Side-chain swaps in a nanobody against an Actinomycetes DUF1330 domain-containing protein

Target, the DUF1330 protein or one domain of it: MTAYVIAEAKHLDTPEVRRYRELAQASIALYGGRYLVRGALPDALEGDWPDGNRMTVIEFPSLEQAKTWYASPEYEQARATRSDLSGRRMLFIEGLAQQPD

Starting nanobody: EVQLLESGGGEVQPGGSLRLSCAASGFTISDYLTSWYRQAPGKQREWVSIILRDGLTWYAESVKGRFTISRDNAKNTLYLQMSSLRAEDTAVYYCARLRDPDEPGYGYDQVDYWGQGTLVTVKP

Structure prediction before any mutation:
């Protein structure tokens, strides 16, 4: 079952966060992830959204693969570059069965 | 126009060595994440190695300790030094440029440009 990683975080433009983004992208590619949305400002037409927070959506072939990526040494290097993880949300959710073409 | 041109493939005996080159044009190689992928007959294309903009390198477990990715920024060229080659390393090897990590995006493949590939054959 295709799975999705949905992340919410403040947008910061520091050397540490730019380094994080580079390492994160590389680790996602290595583990078969594909960005559907990367660092975008959502339109909050209903409900509150923290001002300036960005959303990322990553597709993985399975929930197991997404969790393998999260626990990987490569992503750990990315995670280690960030000194501030407050206000960060990262959710792992299984999607519906993919329809064949 | 962005182009990636691989070279250096060929036949080699088990335990042998080859160096693959990927000449890049239309962009500065050190501004992007660049990678080697390979595709064995009848198999899906798989990742081999990546070099990050600052020079950090990562390798697939199957090649770690045997392959070395590097680049020469003055020549705008990516390399893959392969040693201790095995039959299972037989594949077409592709140079790839990944999309810019600092640009936001909606729905895209991680690789935005592929080379044409160079064949590596390790004799049985």
């Amino acid at each position: 079952m295709t799975a999705y990683v949905i992340a919410e975080a403040k947008h910061l433009d520091t050397p540490e966060v730019r380094r994080y983004r580079e390492l994160a992208q590389a680790s996602i590619a290595l583990y078969g992830g594909r960005y559907l949305v990367r660092g975008a400002l959502p339109d909050a037409l209903e409900g509150d959204w923290p001002d300036g927070n960005r959303m990322t959506v990553i597709e993985f072939p399975s929930l197991e693969q997404a969790k393998t990526w999260y626990a990987s040494p490569e992503y750990e290097q990315a995670r280690a570059t960030r000194s501030d993880l407050s206000g960060r949300r990262m959710l792992f959710i299984e999607g519906l069965a993919q329809q064949p073409d | 126009e962005v182009q990636l041109l691989e070279s250096g493939g060929g036949e080699v005996q088990p335990g042998g060595s080859l160096r693959l080159s990927c000449a890049a044009s239309g962009f500065t190689i050190s501004d992007y994440l660049t990678s080697w992928y390979r595709q064995a007959p009848g198999k899906q294309r798989e990742w081999v190695s990546i070099i990050l903009r600052d020079g950090l390198t990562w390798y697939a477990e199957s090649v770690k300790g045997r392959f070395t990715i590097s680049r020469d920024n003055a020549k705008n060229t990516l390399y893959l030094q392969m040693s201790s080659l095995r039959a299972e390393d037989t594949a077409v090897y592709y140079c790839a440029r990944l999309r810019d990590p600092d640009e936001p995006g909606y729905g895209y493949d991680q690789v935005d440009y592929w080379g044409q590939g160079t064949l590596v054959t390790v004799k049985p």

The site centred on a target helix running from about Arg18 to Leu30, charged at one end (Arg18, Arg19, Arg21, Glu22) and largely nonpolar further along (Leu23, Ala26, Ala29, Leu30). Beside it lay the target's helical Glu74 and Gln77 and its strand residues Arg34, Tyr35 and Arg38. The nanobody's CDR2 covered the helix and reached Gln77, while CDR3 spanned the helix and the strand.

All structures and binding effects described here were computed, and nothing was measured. Residues are numbered sequentially along each chain, without an antibody scheme. Each trial was built on the current lead, initially the starting nanobody, and compared with it.

1. L52R + D100R + P104I was predicted to be very harmful. In the current lead, Leu52 rested on target Glu22 and Leu23, the Asp100 backbone hydrogen-bonded to target Arg38, and Pro104 only grazed the target. The variant could not be placed reliably. Added arginines may have suited this arginine-rich site poorly, but no single swap could be blamed.

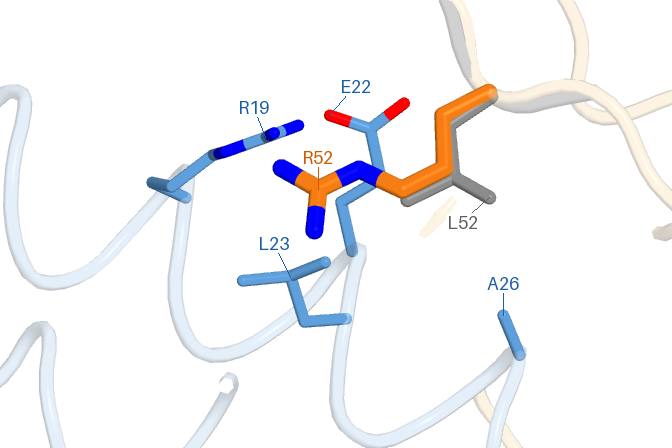
L52R, overlaid on the earlier pose near target Arg19, Glu22, Leu23 and Ala26, with the old side chain gray, the new one orange and target residues blue. Here and below, any dashes link polar atoms that lie close in one sampled model; the text follows the consensus of the predictions, so the two can differ.

2. L52N alone was also predicted to be very harmful, and it left no dependable binding geometry. Asparagine is close to leucine in size but ends in a polar amide, which was probably a poor replacement for hydrocarbon against target Leu23.

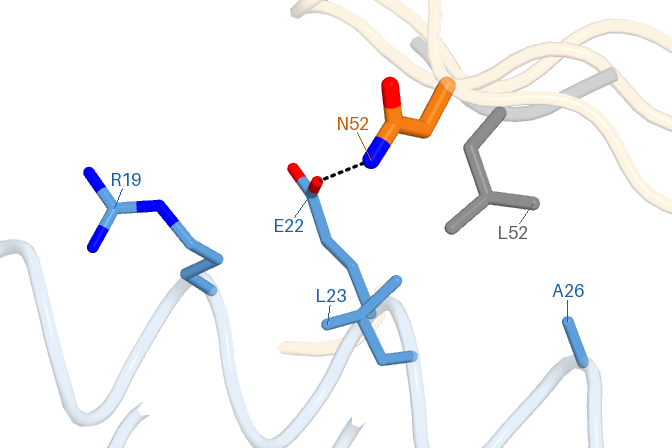
L52N beside target Arg19, Glu22, Leu23 and Ala26.

3. For L52Q + W58Y + Y108K, the predicted effect was severely harmful. Binder Trp58 had lain across target Leu23, Ala26, Ala26's neighbour Ser27, Leu30, Glu74 and Gln77, also hydrogen-bonding to Gln77, whereas binder Tyr108 had only skimmed the strand. No trustworthy complex emerged. Another amide at position 52 and a smaller ring at 58 were both plausible causes.

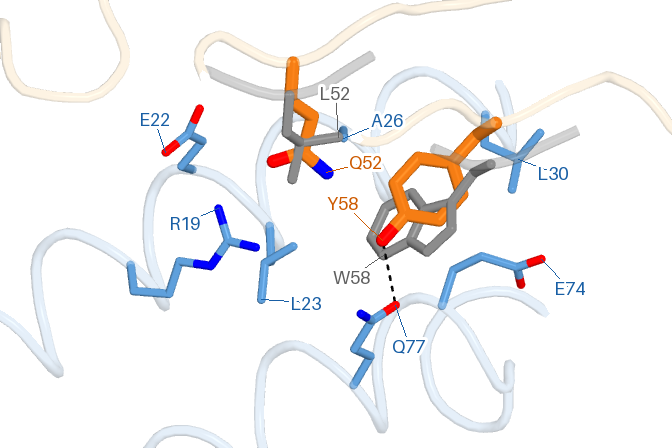
W58Y and L52Q among target Glu22, Leu23, Ala26, Leu30, Glu74 and Gln77.

4. W58I + P101D + Q110L was predicted to be highly harmful. Besides removing the indole, it replaced binder Pro101, which sat against target Glu22 and Gln25, and binder Gln110, which touched target Ala29 and Tyr35 and hydrogen-bonded to the Gly33 backbone. The variant's placement was too uncertain to show what the new side chains did.

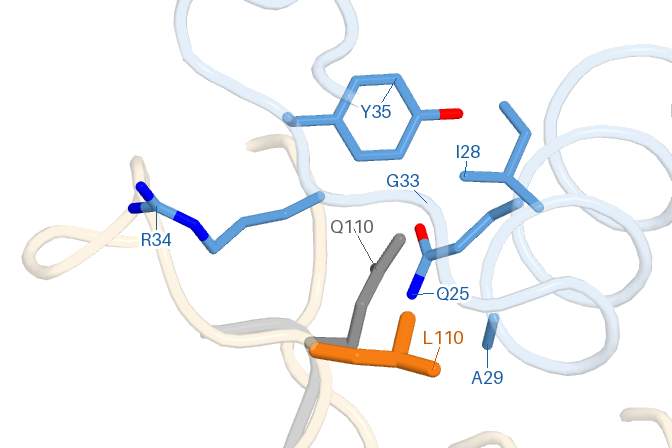
Q110L, overlaid on the earlier pose near target Gln25, Ala29, Gly33 and Tyr35.

5. The prediction for W58L + P101D + P104S was a harmful one, again without a settled pose. Leucine lacks tryptophan's broad, flat face, and aspartate at binder position 101 would loosen the loop while bringing negative charge near target Glu22. Either might explain the loss, and removing the peripheral binder Pro104 could have added flexibility.

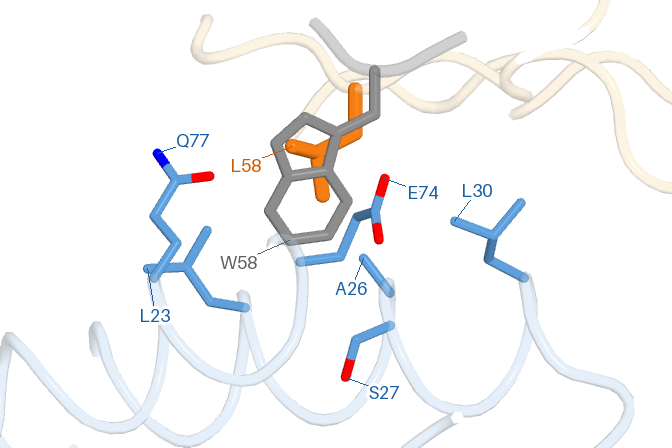
W58L with target Leu23, Ala26, Ser27, Leu30, Glu74 and Gln77.

6. W58I + P101D was predicted to be harmful, so the starting nanobody remained the current lead. This was trial 4 without Q110L, and the smaller loss hinted that leucine at binder position 110, unable to make glutamine's side-chain hydrogen bond, had added to the damage there. Neither variant gave a reliable structure to confirm that.

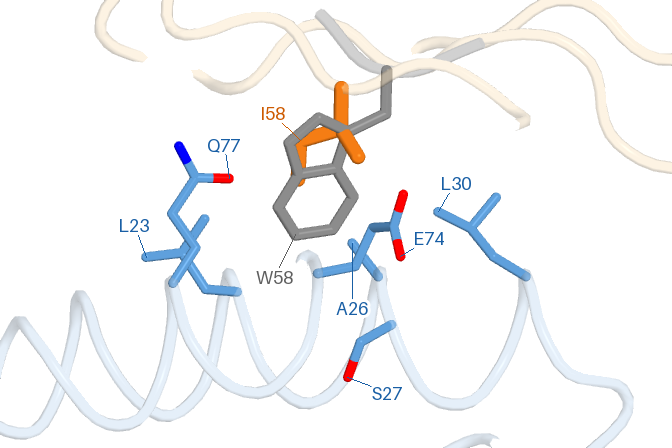
W58I with target Leu23, Ala26, Ser27, Leu30, Glu74 and Gln77.

7. L52T was predicted to be helpful, and the variant became the current lead. Binder Thr52 kept the contact with target Glu22 but not that with Leu23. Meanwhile, binder Leu56 settled against target Leu23 and Gln77, and the binder's Pro101 backbone gained a hydrogen bond to target Arg38. Threonine is compact and, unlike asparagine, carries a methyl group, so it may have let its neighbours approach while preserving some nonpolar surface.

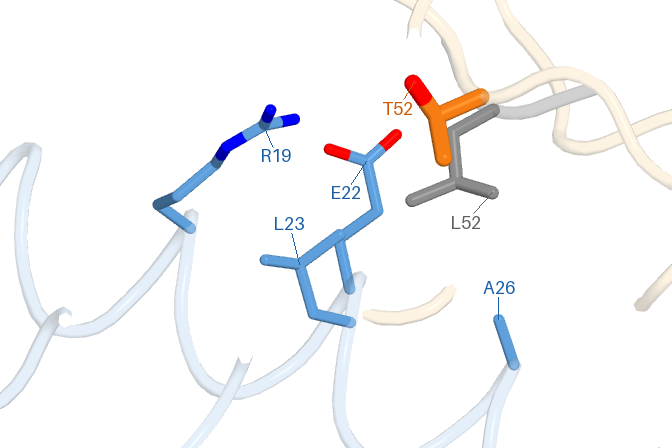
L52T beside target Arg19, Glu22, Leu23 and Ala26.

8. D109W came out as harmful in the prediction and was dropped. Binder Asp109 had formed a salt bridge with target Arg34, which the tryptophan merely brushed. The hydrogen bond from binder Gln110 to the target Gly33 backbone also disappeared. The large ring apparently found too little surface to repay the lost charge pair.

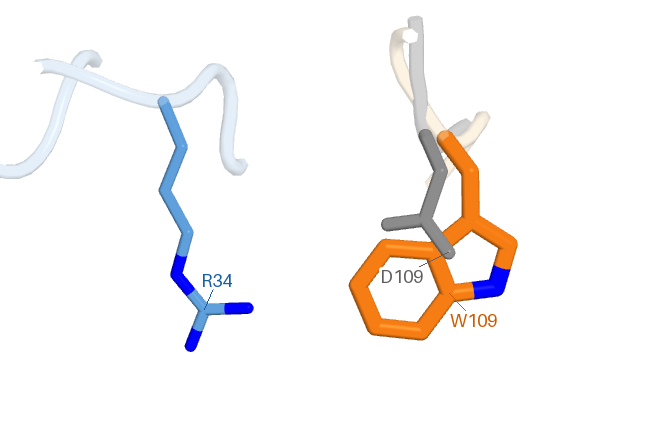
D109W near target Arg34, with the old binder overlaid on the new pose.

9. Together, L56Y + W58I were predicted to be harmful. Binder Tyr56 kept leucine's contacts with target Leu23 and Gln77 and added a hydrogen bond to Gln77, but Ile58 reached only target Leu30 out of tryptophan's wide footprint. Gains elsewhere, including a hydrogen bond from binder Trp47 to the target Leu30 backbone, did not compensate. The contacts pointed to the missing indole as the likelier cause.

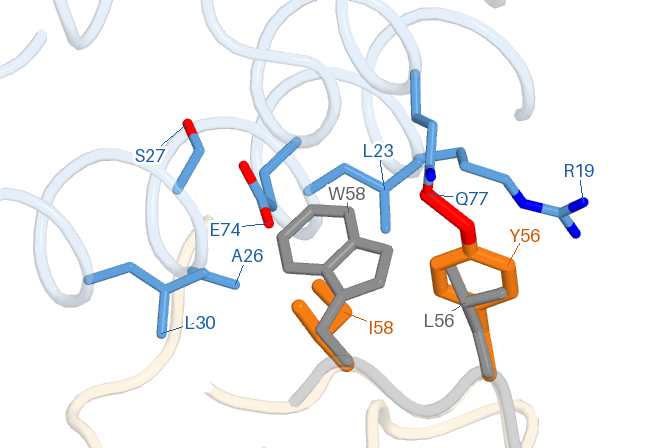
W58I and L56Y among target Leu23, Ala26, Leu30, Glu74 and Gln77.

10. R53Q was predicted to be harmful. Binder Gln53 still lay against target Glu22 and kept its backbone hydrogen bond there, but the salt bridge was gone, as was a backbone hydrogen bond between binder Tyr108 and target Tyr35. With the other local contacts preserved, the result suggested that the positive charge itself mattered.

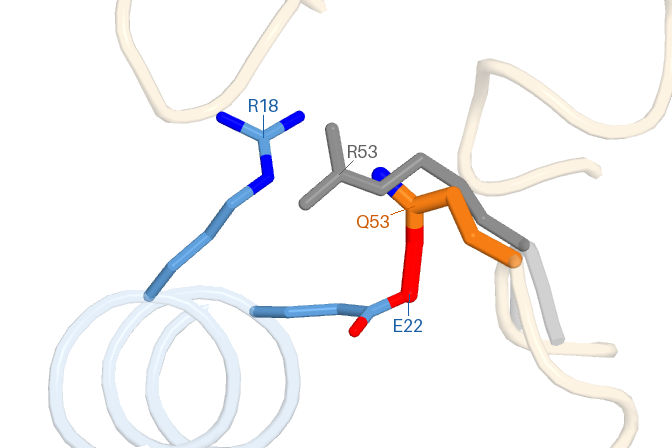
R53Q beside target Arg18 and Glu22.

11. At the same position, R53Y was likewise predicted to be harmful. Tyrosine touched target Glu22 but made neither the salt bridge nor the backbone hydrogen bond. Binder Thr52 shifted its contact from target Glu22 to Leu23, and CDR3 traded some helix contacts for strand contacts. Both neutral replacements thus supported keeping a cation opposite target Glu22, and Arg53 stayed in the binder.

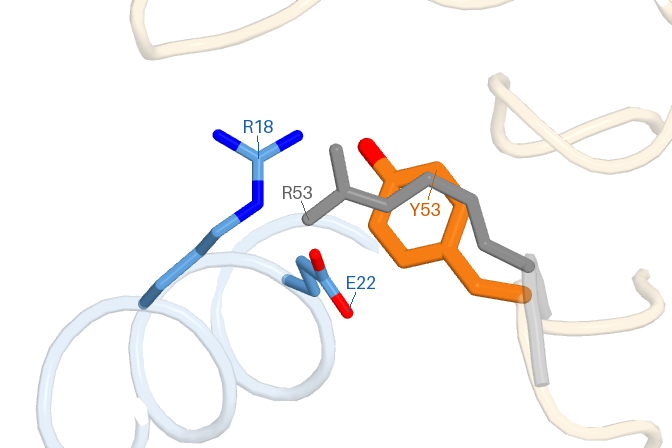
R53Y beside target Arg18 and Glu22.

12. D102N + Y106E + Q110F was predicted to be helpful, and all three swaps entered the current lead. Binder Asn102 exchanged a salt bridge with target Arg21 for hydrogen bonds to Arg21 and the Arg18 backbone, while still resting on Arg18. Binder Phe110 gave up the hydrogen bond to target Gly33 but covered Gln25 as well as Ala29 and Tyr35. Binder Glu106 made no lasting contact where tyrosine had met target Val37 and Ala40, and binder Arg53 lost its backbone hydrogen bond to target Glu22. The ring's wider packing and the amide's ability to donate a hydrogen bond were both plausible benefits, though neither was isolated.

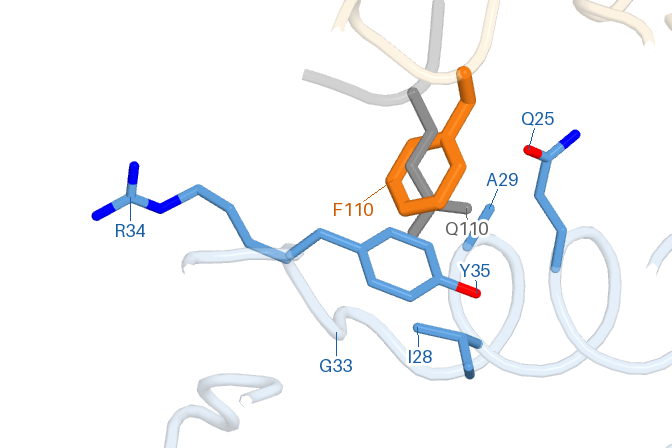
Q110F with target Gln25, Ile28, Ala29, Gly33, Arg34 and Tyr35.

13. T52L + N102D + F110Q, which restored three starting residues, was predicted to be harmful. Binder Leu52 again touched target Glu22 as well as Leu23. Binder Asp102 recovered its salt bridge at the cost of asparagine's hydrogen bonds, and Gln110 regained its bond to target Gly33 but lost target Gln25. This supported the newer residues as a group, without showing which mattered most.

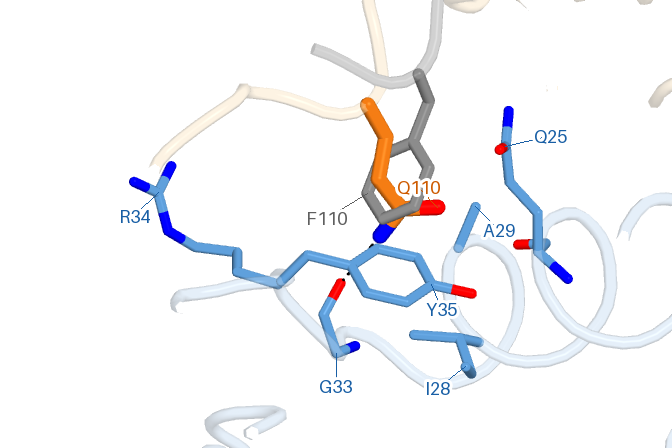
F110Q with target Gln25, Ile28, Ala29, Gly33, Arg34 and Tyr35.

14. A strongly harmful effect was predicted for W58R + N102D, and no credible pose was found. Aspartate at binder position 102 had been compatible with well-defined complexes earlier, so suspicion fell mainly on Arg58. It put a flexible, charged chain where the indole had covered the nonpolar target residues Leu23, Ala26 and Leu30.

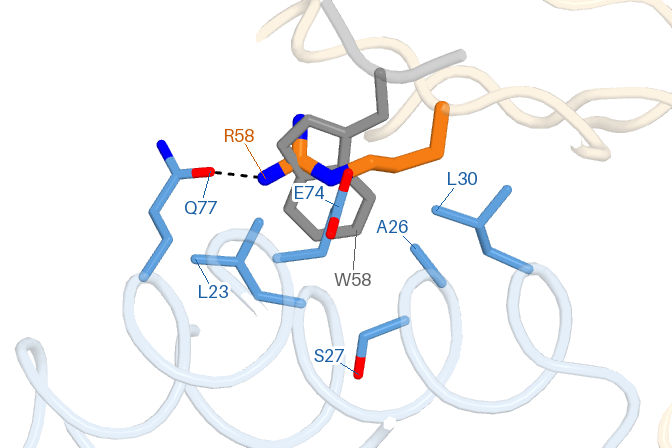
W58R with target Leu23, Ala26, Ser27, Leu30, Glu74 and Gln77.

15. L56Y + D112F was predicted to be very helpful, and both swaps were carried forward. Binder Tyr56 leaned on target Gln77, which leucine had by then scarcely reached. Binder Trp58 also gained packing against Gln77, and binder Leu98 against target Ala26. Position 112 had no persistent target contact before or after, so any contribution from it was presumably indirect, perhaps through CDR3 shape or charge. The modest contact changes did not fully explain so large a gain.

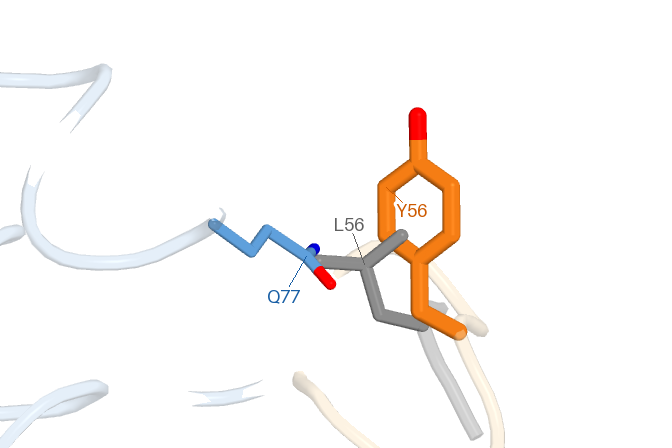
L56Y beside target Gln77.

16. The single swap L98F was predicted to be very harmful. Phenylalanine still touched target Ala26, but binder Trp47 lost its contact with target Ala29, and binder Ile50 lost its contact with target Ala26. The bulkier ring probably acted as a wedge, holding neighbouring side chains off a stretch of helix whose small alanines require a close approach.

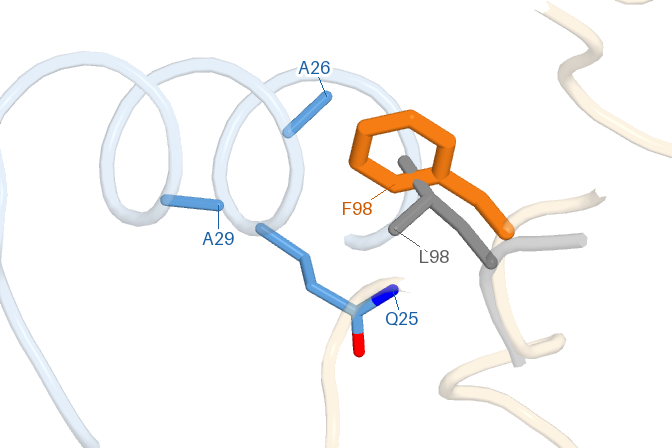
L98F beside target Gln25, Ala26 and Ala29.

17. Y56R + W58H + F110I was predicted to be severely harmful, leaving the binding geometry unresolved. In the current lead, Tyr56 and Trp58 met at target Gln77, while Phe110 spread from target Gln25, Ile28 and Ala29 to Gly33, Arg34 and Tyr35. Losing large aromatic surfaces on both sides of the helix was a likely cause, but the individual effects could not be separated.

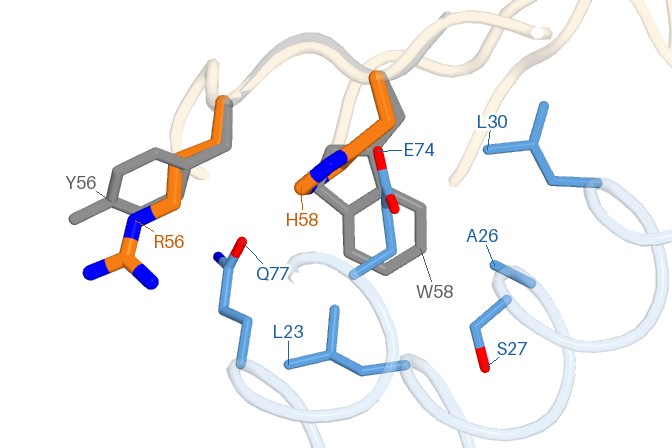
W58H and Y56R, overlaid on the earlier pose near target Leu23, Ala26, Leu30, Glu74 and Gln77.

18. For R99L + Y108E + F110H, the predicted effect was very harmful, and the current lead was kept. Binder Arg99 had made a backbone hydrogen bond to target Gln25 while sitting near the like-charged Arg38, and binder Tyr108 had made only glancing contact. Any relief of repulsion was evidently outweighed. The smaller, more polar histidine may have filled phenylalanine's place poorly, but no reliable pose was available to check this.

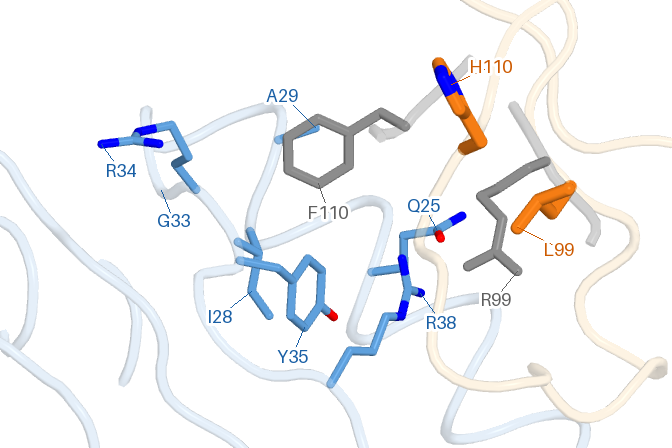
F110H and R99L, overlaid on the earlier pose near target Gln25, Ile28, Ala29, Tyr35 and Arg38.

The best design overall came from trial 15 and carried L52T + L56Y + D102N + Y106E + Q110F + D112F. It was predicted to be a large improvement on the start, with a confidently modelled interface.

Final nanobody: EVQLLESGGGEVQPGGSLRLSCAASGFTISDYLTSWYRQAPGKQREWVSIITRDGYTWYAESVKGRFTISRDNAKNTLYLQMSSLRAEDTAVYYCARLRDPNEPGEGYDFVFYWGQGTLVTVKP

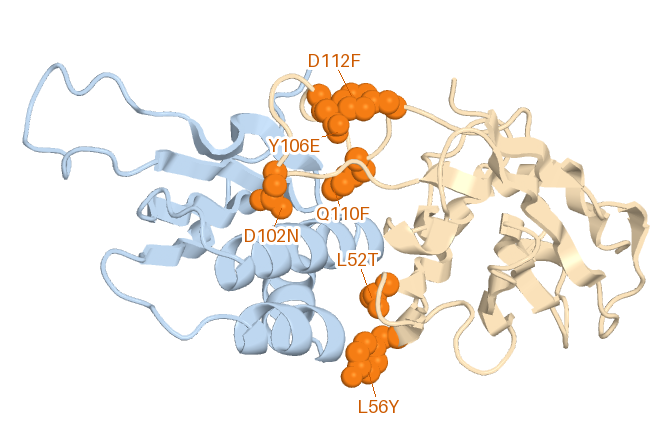
The whole final complex, with the target pale blue, the binder pale orange and side chains that differ from the start as orange spheres.

The predictions favored a binder that flanked the target helix with aromatic rings. On one side, binder Trp58 covered the target's Leu23 to Leu30 face and hydrogen-bonded to Gln77, with binder Tyr56 alongside. On the other, binder Phe110 bridged the helix and target Tyr35. Between them, modest side chains fitted best: threonine at binder position 52, and leucine at 98, which left binder Trp47 and Ile50 in contact with the helix. At the charged end, the favored binder offered Arg53 to target Glu22, Asn102 to target Arg18 and Arg21, and Pro101 to the helix surface, while keeping Asp109, an earlier partner of target Arg34. Binder Tyr56, Asn102, Glu106, Phe110 and Phe112 arrived in groups, so their separate worth remained uncertain.

The predictions disfavored asparagine at binder position 52, neutral replacements at 53, phenylalanine at 98 and tryptophan at 109. Every variant lacking Trp58 also fared worse, although each carried other swaps, so the favored course was to keep that indole and avoid crowding the helix beside it.